Interviewer: The target is an integron-associated effector binding protein domain-containing protein from Fulvivirgaceae, possibly just one domain of it: MEKITVQTPIQLVAKQVKTFPAGIGETFDHLANVLPHSMSRAYYGISWMEGEDIIYYAAAQQQHSEEIDQFALEPWTIESGDYLSITVLNWRSKTDSIKDVFHDLMQDKRIDDTKPCVEWYVSDYKMLCMIKLRDQ

The starting binder is a nanobody: QVQLQESGGGLVQAGGSLRLSCAASGSISNIIAVGWYRQAPGKQRELLASILSNGPTLYADSVKDRFTISRDNAKNTVYLQINSLKPEDTAVYYCNSPVQRGSLGAEEYWGQGTQVTVSS

Where do they meet?

Designer: The structures and binding outcomes here are computed by a model, not measured. Numbering runs sequentially along each chain, without an antibody scheme. The binder's CDR2 and nearby framework run along target residues 3 to 10, and CDR1 sits by target residues 39 to 41. CDR3 reaches the target's helical Phe28 and Trp91 and follows its stretch from Tyr121 to Lys126.

Interviewer: Take alanine 106 to histidine, in CDR3. The alanine rests against target Ser123, and its backbone hydrogen-bonds to target Asp124. What's your verdict: help, hindrance or neither?

Designer: A major hindrance, by prediction. The model cannot place this mutant with confidence. With the two backbones so close, there may be no room for a ring.

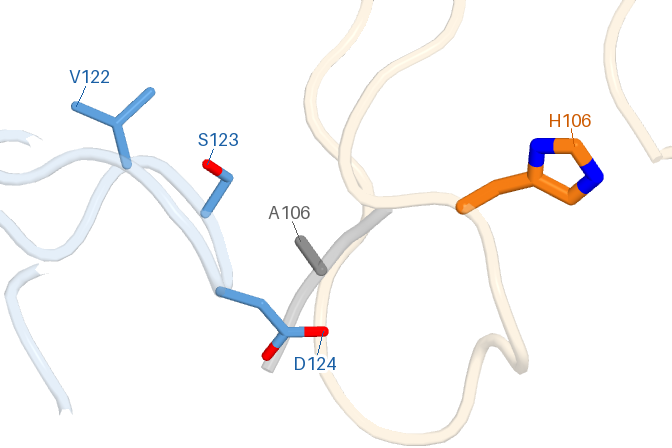
Alanine 106 to histidine, overlaid on the earlier pose near target Ser123 and Asp124, with the old side chain gray, the new one orange and target residues blue. Here and below, any dashes link polar atoms that lie close in one sampled model; the discussion ignores those that don't recur across predictions.

Interviewer: In CDR3, Ser103 touches target Phe28 and hydrogen-bonds to target Asp29. Does serine 103 to tyrosine bind more tightly or more loosely?

Designer: Neither; it is predicted to bind about as well, so the serine stays. Tyrosine keeps both interactions and adds packing with target Asp29, Ala32 and Tyr43, but binder Ala106 loses a hydrogen bond to target Asp124. The gains and the loss may cancel.

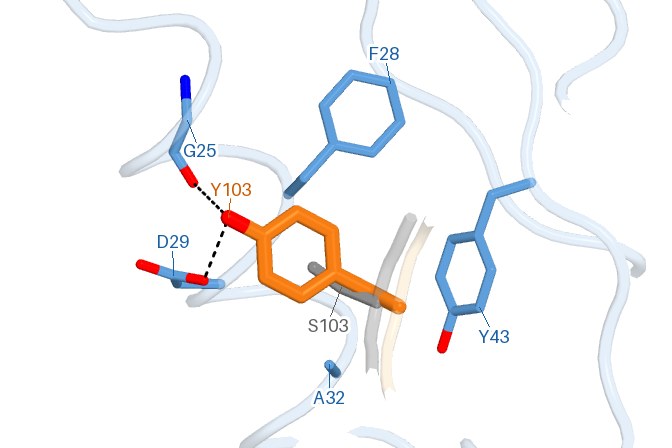
Serine 103 to tyrosine, with target Phe28, Asp29, Ala32 and Tyr43.

Interviewer: Tyr59, in CDR2, pairs its backbone with target Thr5 and leans on target Gln7. Does tyrosine 59 to valine give the target a stronger partner?

Designer: Yes, a much stronger one in the predictions, and it becomes the current lead. Valine keeps both contacts, while binder Thr57 gains hydrogen bonds to target Gln7 and Thr8. Binder Lys64 loses its packing on target Thr5, but also its close approach to the like-charged target Lys3. Valine favors an extended backbone, so it may help this segment settle along the target's strand.

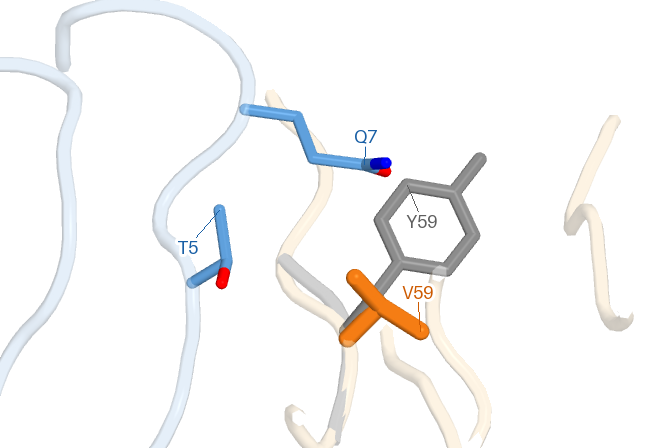
Tyrosine 59 to valine, with target Thr5 and Gln7.

Interviewer: Gly105, in CDR3, only grazes target Arg92 and Asp124. Suppose we introduce glycine 105 to proline. What happens to binding?

Designer: It would probably weaken sharply, and no reliable complex emerges. Glycine allows backbone angles that proline forbids, and the loop may need them to position its neighbors.

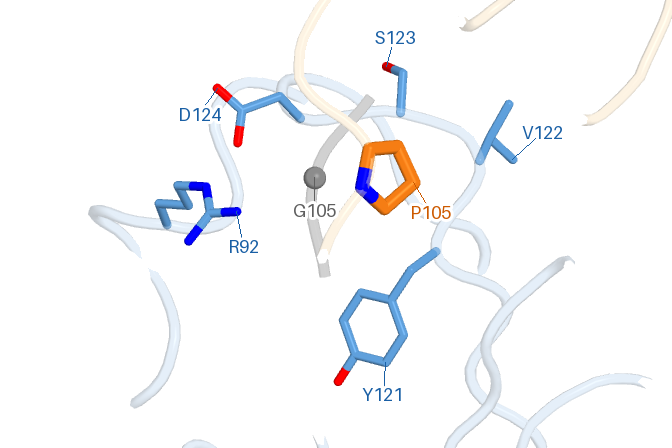
Glycine 105 to proline, with target Arg92 and Tyr121 through Asp124.

Interviewer: Pro56, in CDR2, lies against target Ile10. If proline 56 to valine were built, would it beat the current lead?

Designer: Probably not; it is predicted to fall far short, with no dependable binding position. Valine is hydrophobic too, so I suspect the missing ingredient is proline's ring, which restrains the loop's shape.

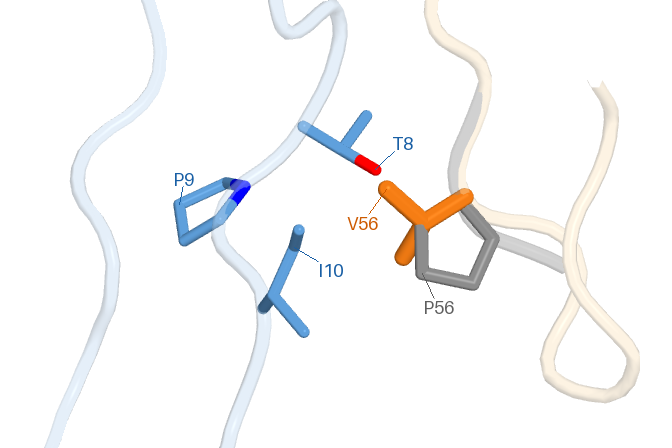
Proline 56 to valine, with target Thr8, Pro9 and Ile10.

Interviewer: Ser50, in CDR2, just brushes target Trp120. How does serine 50 to proline alter recognition?

Designer: Predicted recognition worsens greatly, and the placement becomes uncertain. So faint a contact hardly explains that. Proline lacks a backbone amide hydrogen and may disrupt the nanobody strand leading into the loop.

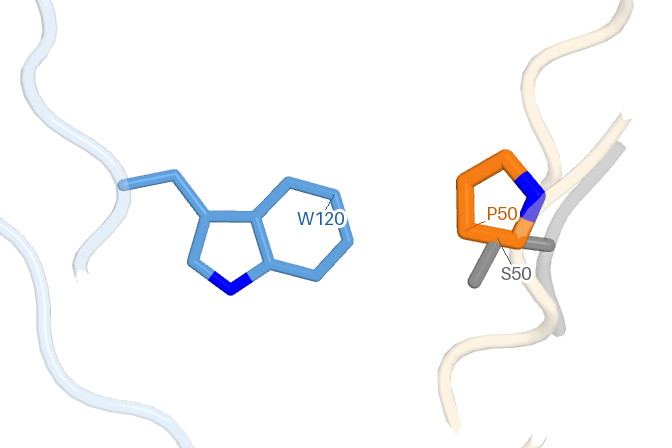
Serine 50 to proline, overlaid on the earlier pose beside target Trp120.

Interviewer: Back to Ala106, against target Ser123 and bonded to target Asp124. Is alanine 106 to glutamate a help, a hindrance or neither?

Designer: A large predicted hindrance, with no convincing arrangement of the two chains. A negative charge beside Asp124 could contribute, but histidine fares badly too, so size is the simpler inference.

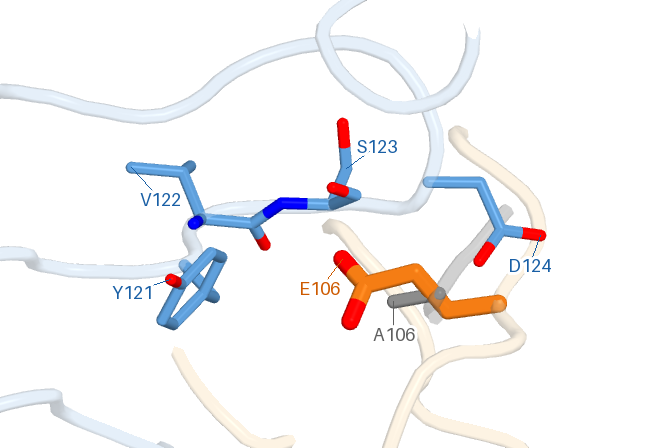
Alanine 106 to glutamate, with target Tyr121 through Asp124.

Interviewer: Leu52, in CDR2, nestles against target Ile10 and Trp120. Is binding tighter or looser with leucine 52 to tyrosine?

Designer: Far looser, according to the model, which finds no trustworthy fit. This hydrophobic spot seems to suit leucine's shape, whereas a longer, rigid ring with a polar tip may crowd it.

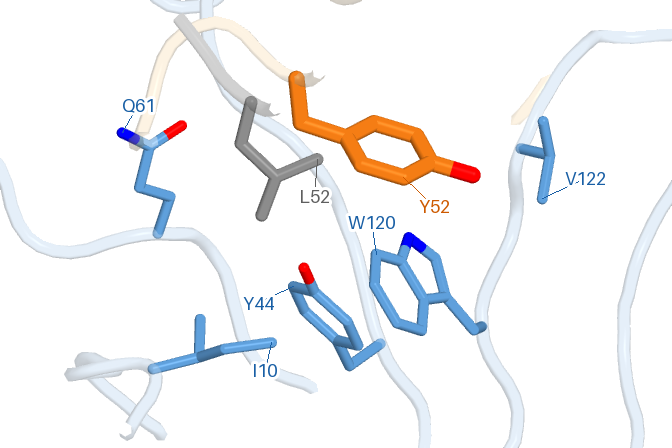
Leucine 52 to tyrosine, with target Ile10, Tyr44, Gln61, Trp120 and Val122.

Interviewer: Thr57, in CDR2, bonds to target Gln7 through both backbone and side chain, and also hydrogen-bonds to target Thr8. Does threonine 57 to leucine make a stronger partner?

Designer: No, a much weaker one is predicted. Leucine touches Gln7 and keeps the backbone pairing, but the other hydrogen bonds go. Although binder Pro56 gains contact with target Thr8, binder Leu52 leaves target Ile10 and Trp120, and binder Leu58 leaves target Val6. Threonine's hydroxyl and branched shape probably help keep the whole loop seated.

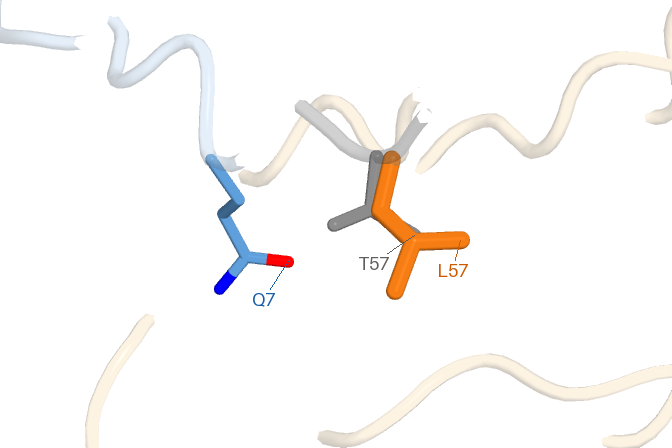
Threonine 57 to leucine, with target Gln7.

Interviewer: Gln100, in CDR3, contacts target Met39 and Tyr43 and hydrogen-bonds to the backbone of target Arg41. Suppose we make glutamine 100 to arginine?

Designer: Binding would likely improve, and this mutant becomes the current lead. Arginine keeps the same contacts, while binder Ile32 loses touch with target Ser40, so the contacts don't explain the gain. Perhaps arginine's charged tip is a better donor to that backbone.

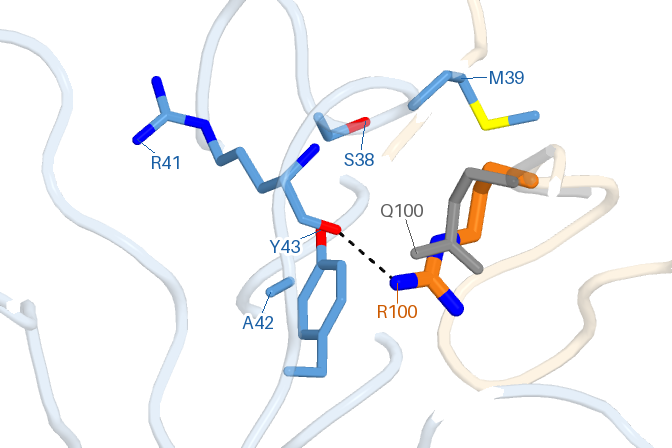
Glutamine 100 to arginine, with target Met39, Arg41 and Tyr43.

Interviewer: Arg100 now holds those contacts with target Met39, Tyr43 and Arg41. Would arginine 100 to tyrosine beat the current lead?

Designer: Probably not; it trails far behind in the predictions. Tyrosine retains only Met39, and binder Ser103 loses its hydrogen bond to target Asp29. Glutamine and arginine are both flexible with a polar end, and a stiff ring apparently cannot reach the Arg41 backbone as they do.

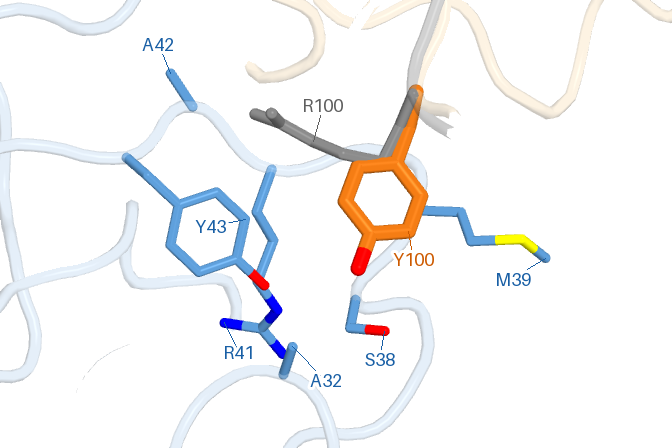
Arginine 100 to tyrosine, with target Met39, Arg41 and Tyr43.

Interviewer: Ala106 still sits on target Ser123, its backbone paired with target Asp124. How does alanine 106 to leucine alter recognition?

Designer: Modelled recognition is much worse. Leucine keeps the local contacts, and binder Ile32 regains target Ser40. However, binder Leu52 loses target Trp120, binder Pro98 loses target Val122, and binder Glu108 loses its salt bridge to target Lys126. Aromatic, acidic and hydrophobic replacements all do poorly here, which suggests that extra bulk disturbs the wider fit.

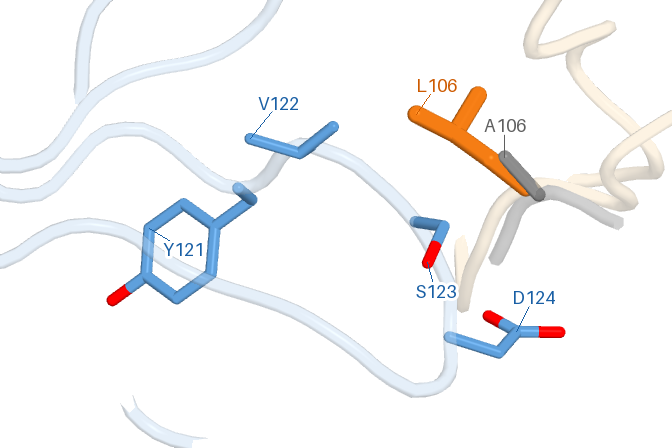
Alanine 106 to leucine, with target Tyr121 through Asp124.

Interviewer: In the current lead, Ile32 of CDR1 touches target Ala42. Your verdict on isoleucine 32 to phenylalanine: help, hindrance or neither?

Designer: A predicted help, and it takes over as the current lead. Phenylalanine keeps Ala42 and also covers target Ser40 and Arg41. Its broad, flat ring probably lies along that loop more fully than isoleucine can.

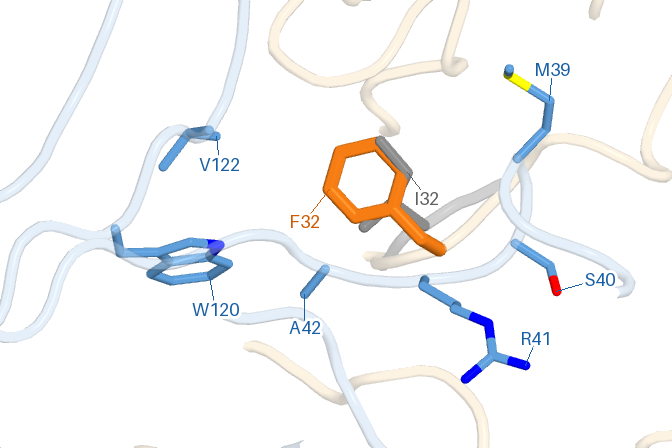
Isoleucine 32 to phenylalanine, with target Ser40, Arg41 and Ala42.

Interviewer: Glu108, in CDR3, rests on and hydrogen-bonds to target Ser123, and forms a salt bridge with target Lys126. Does glutamate 108 to proline bind more tightly or more loosely?

Designer: Much more loosely, the prediction says, and the complex is no longer well defined. Proline can supply neither polar interaction and also constrains the backbone. This mutant cannot tell us which matters more.

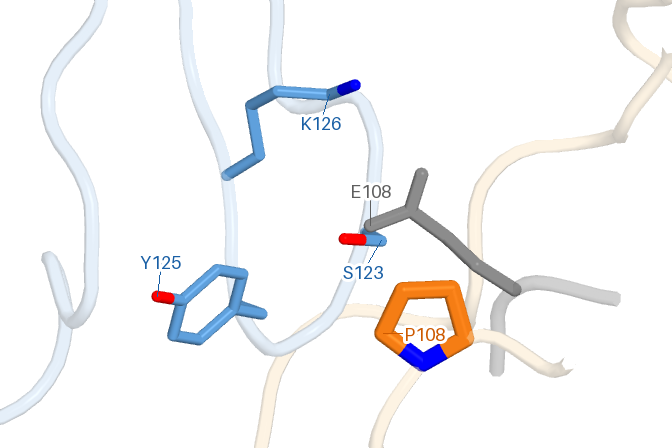
Glutamate 108 to proline, overlaid on the earlier pose near target Ser123, Tyr125 and Lys126.

Interviewer: Leu104, in CDR3, sits among target Phe28, Trp91 and Tyr121. Does leucine 104 to isoleucine give a stronger partner?

Designer: No, a roughly equivalent one by prediction, so the leucine stays. Isoleucine keeps those aromatic neighbors and adds target Tyr43, while binder Ser103 slips off target Phe28. The pocket seems to accept either hydrophobic shape.

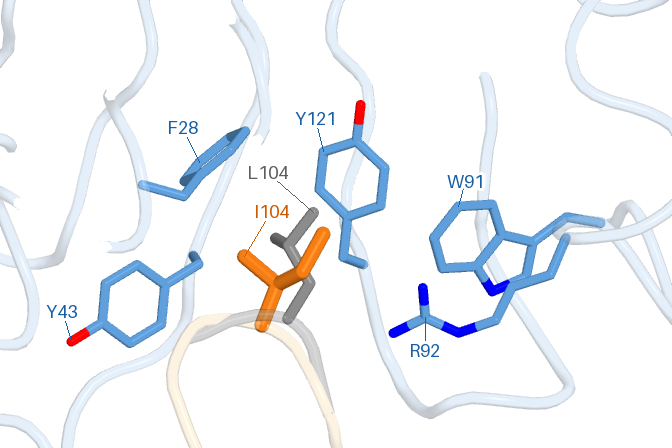
Leucine 104 to isoleucine, with target Phe28, Tyr43, Trp91 and Tyr121.

Interviewer: Which design comes out best overall?

Designer: The one combining tyrosine 59 to valine, glutamine 100 to arginine and isoleucine 32 to phenylalanine. It is predicted to bind far better than the start, with a confidently modelled interface. Its sequence is: QVQLQESGGGLVQAGGSLRLSCAASGSISNIFAVGWYRQAPGKQRELLASILSNGPTLVADSVKDRFTISRDNAKNTVYLQINSLKPEDTAVYYCNSPVRRGSLGAEEYWGQGTQVTVSS

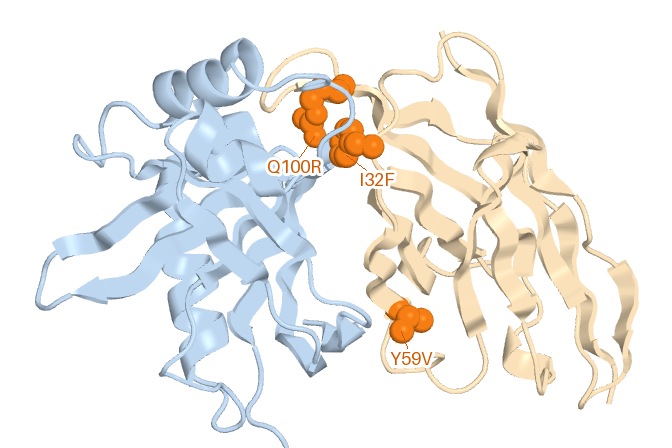
The whole final complex, with the target pale blue, the binder pale orange and the side chains that differ from the start as orange spheres.

Interviewer: So what does this target want from a binder?

Designer: The predictions favor a CDR2 that pairs its backbone with target Thr5 and Gln7, using a compact, branched valine at binder position 59 and threonine at 57, with Pro56 and Leu52 against target Ile10 and Leu52 also meeting target Trp120. Around target residues 39 to 43, they favor an aromatic ring at binder position 32 and a long, flexible hydrogen-bond donor at 100, arginine being the best tried.

In CDR3, they favor leucine or isoleucine at 104 for the aromatic pocket, glycine at 105, a small alanine at 106 and glutamate at 108 facing target Lys126. Position 103 accepts serine or tyrosine.

They argue against bulk at binder position 106, tyrosine at 52 or 100, leucine at 57, valine at 56, and proline at 50, 105 or 108. Even a residue with little direct contact may be holding the binder in the shape this target needs.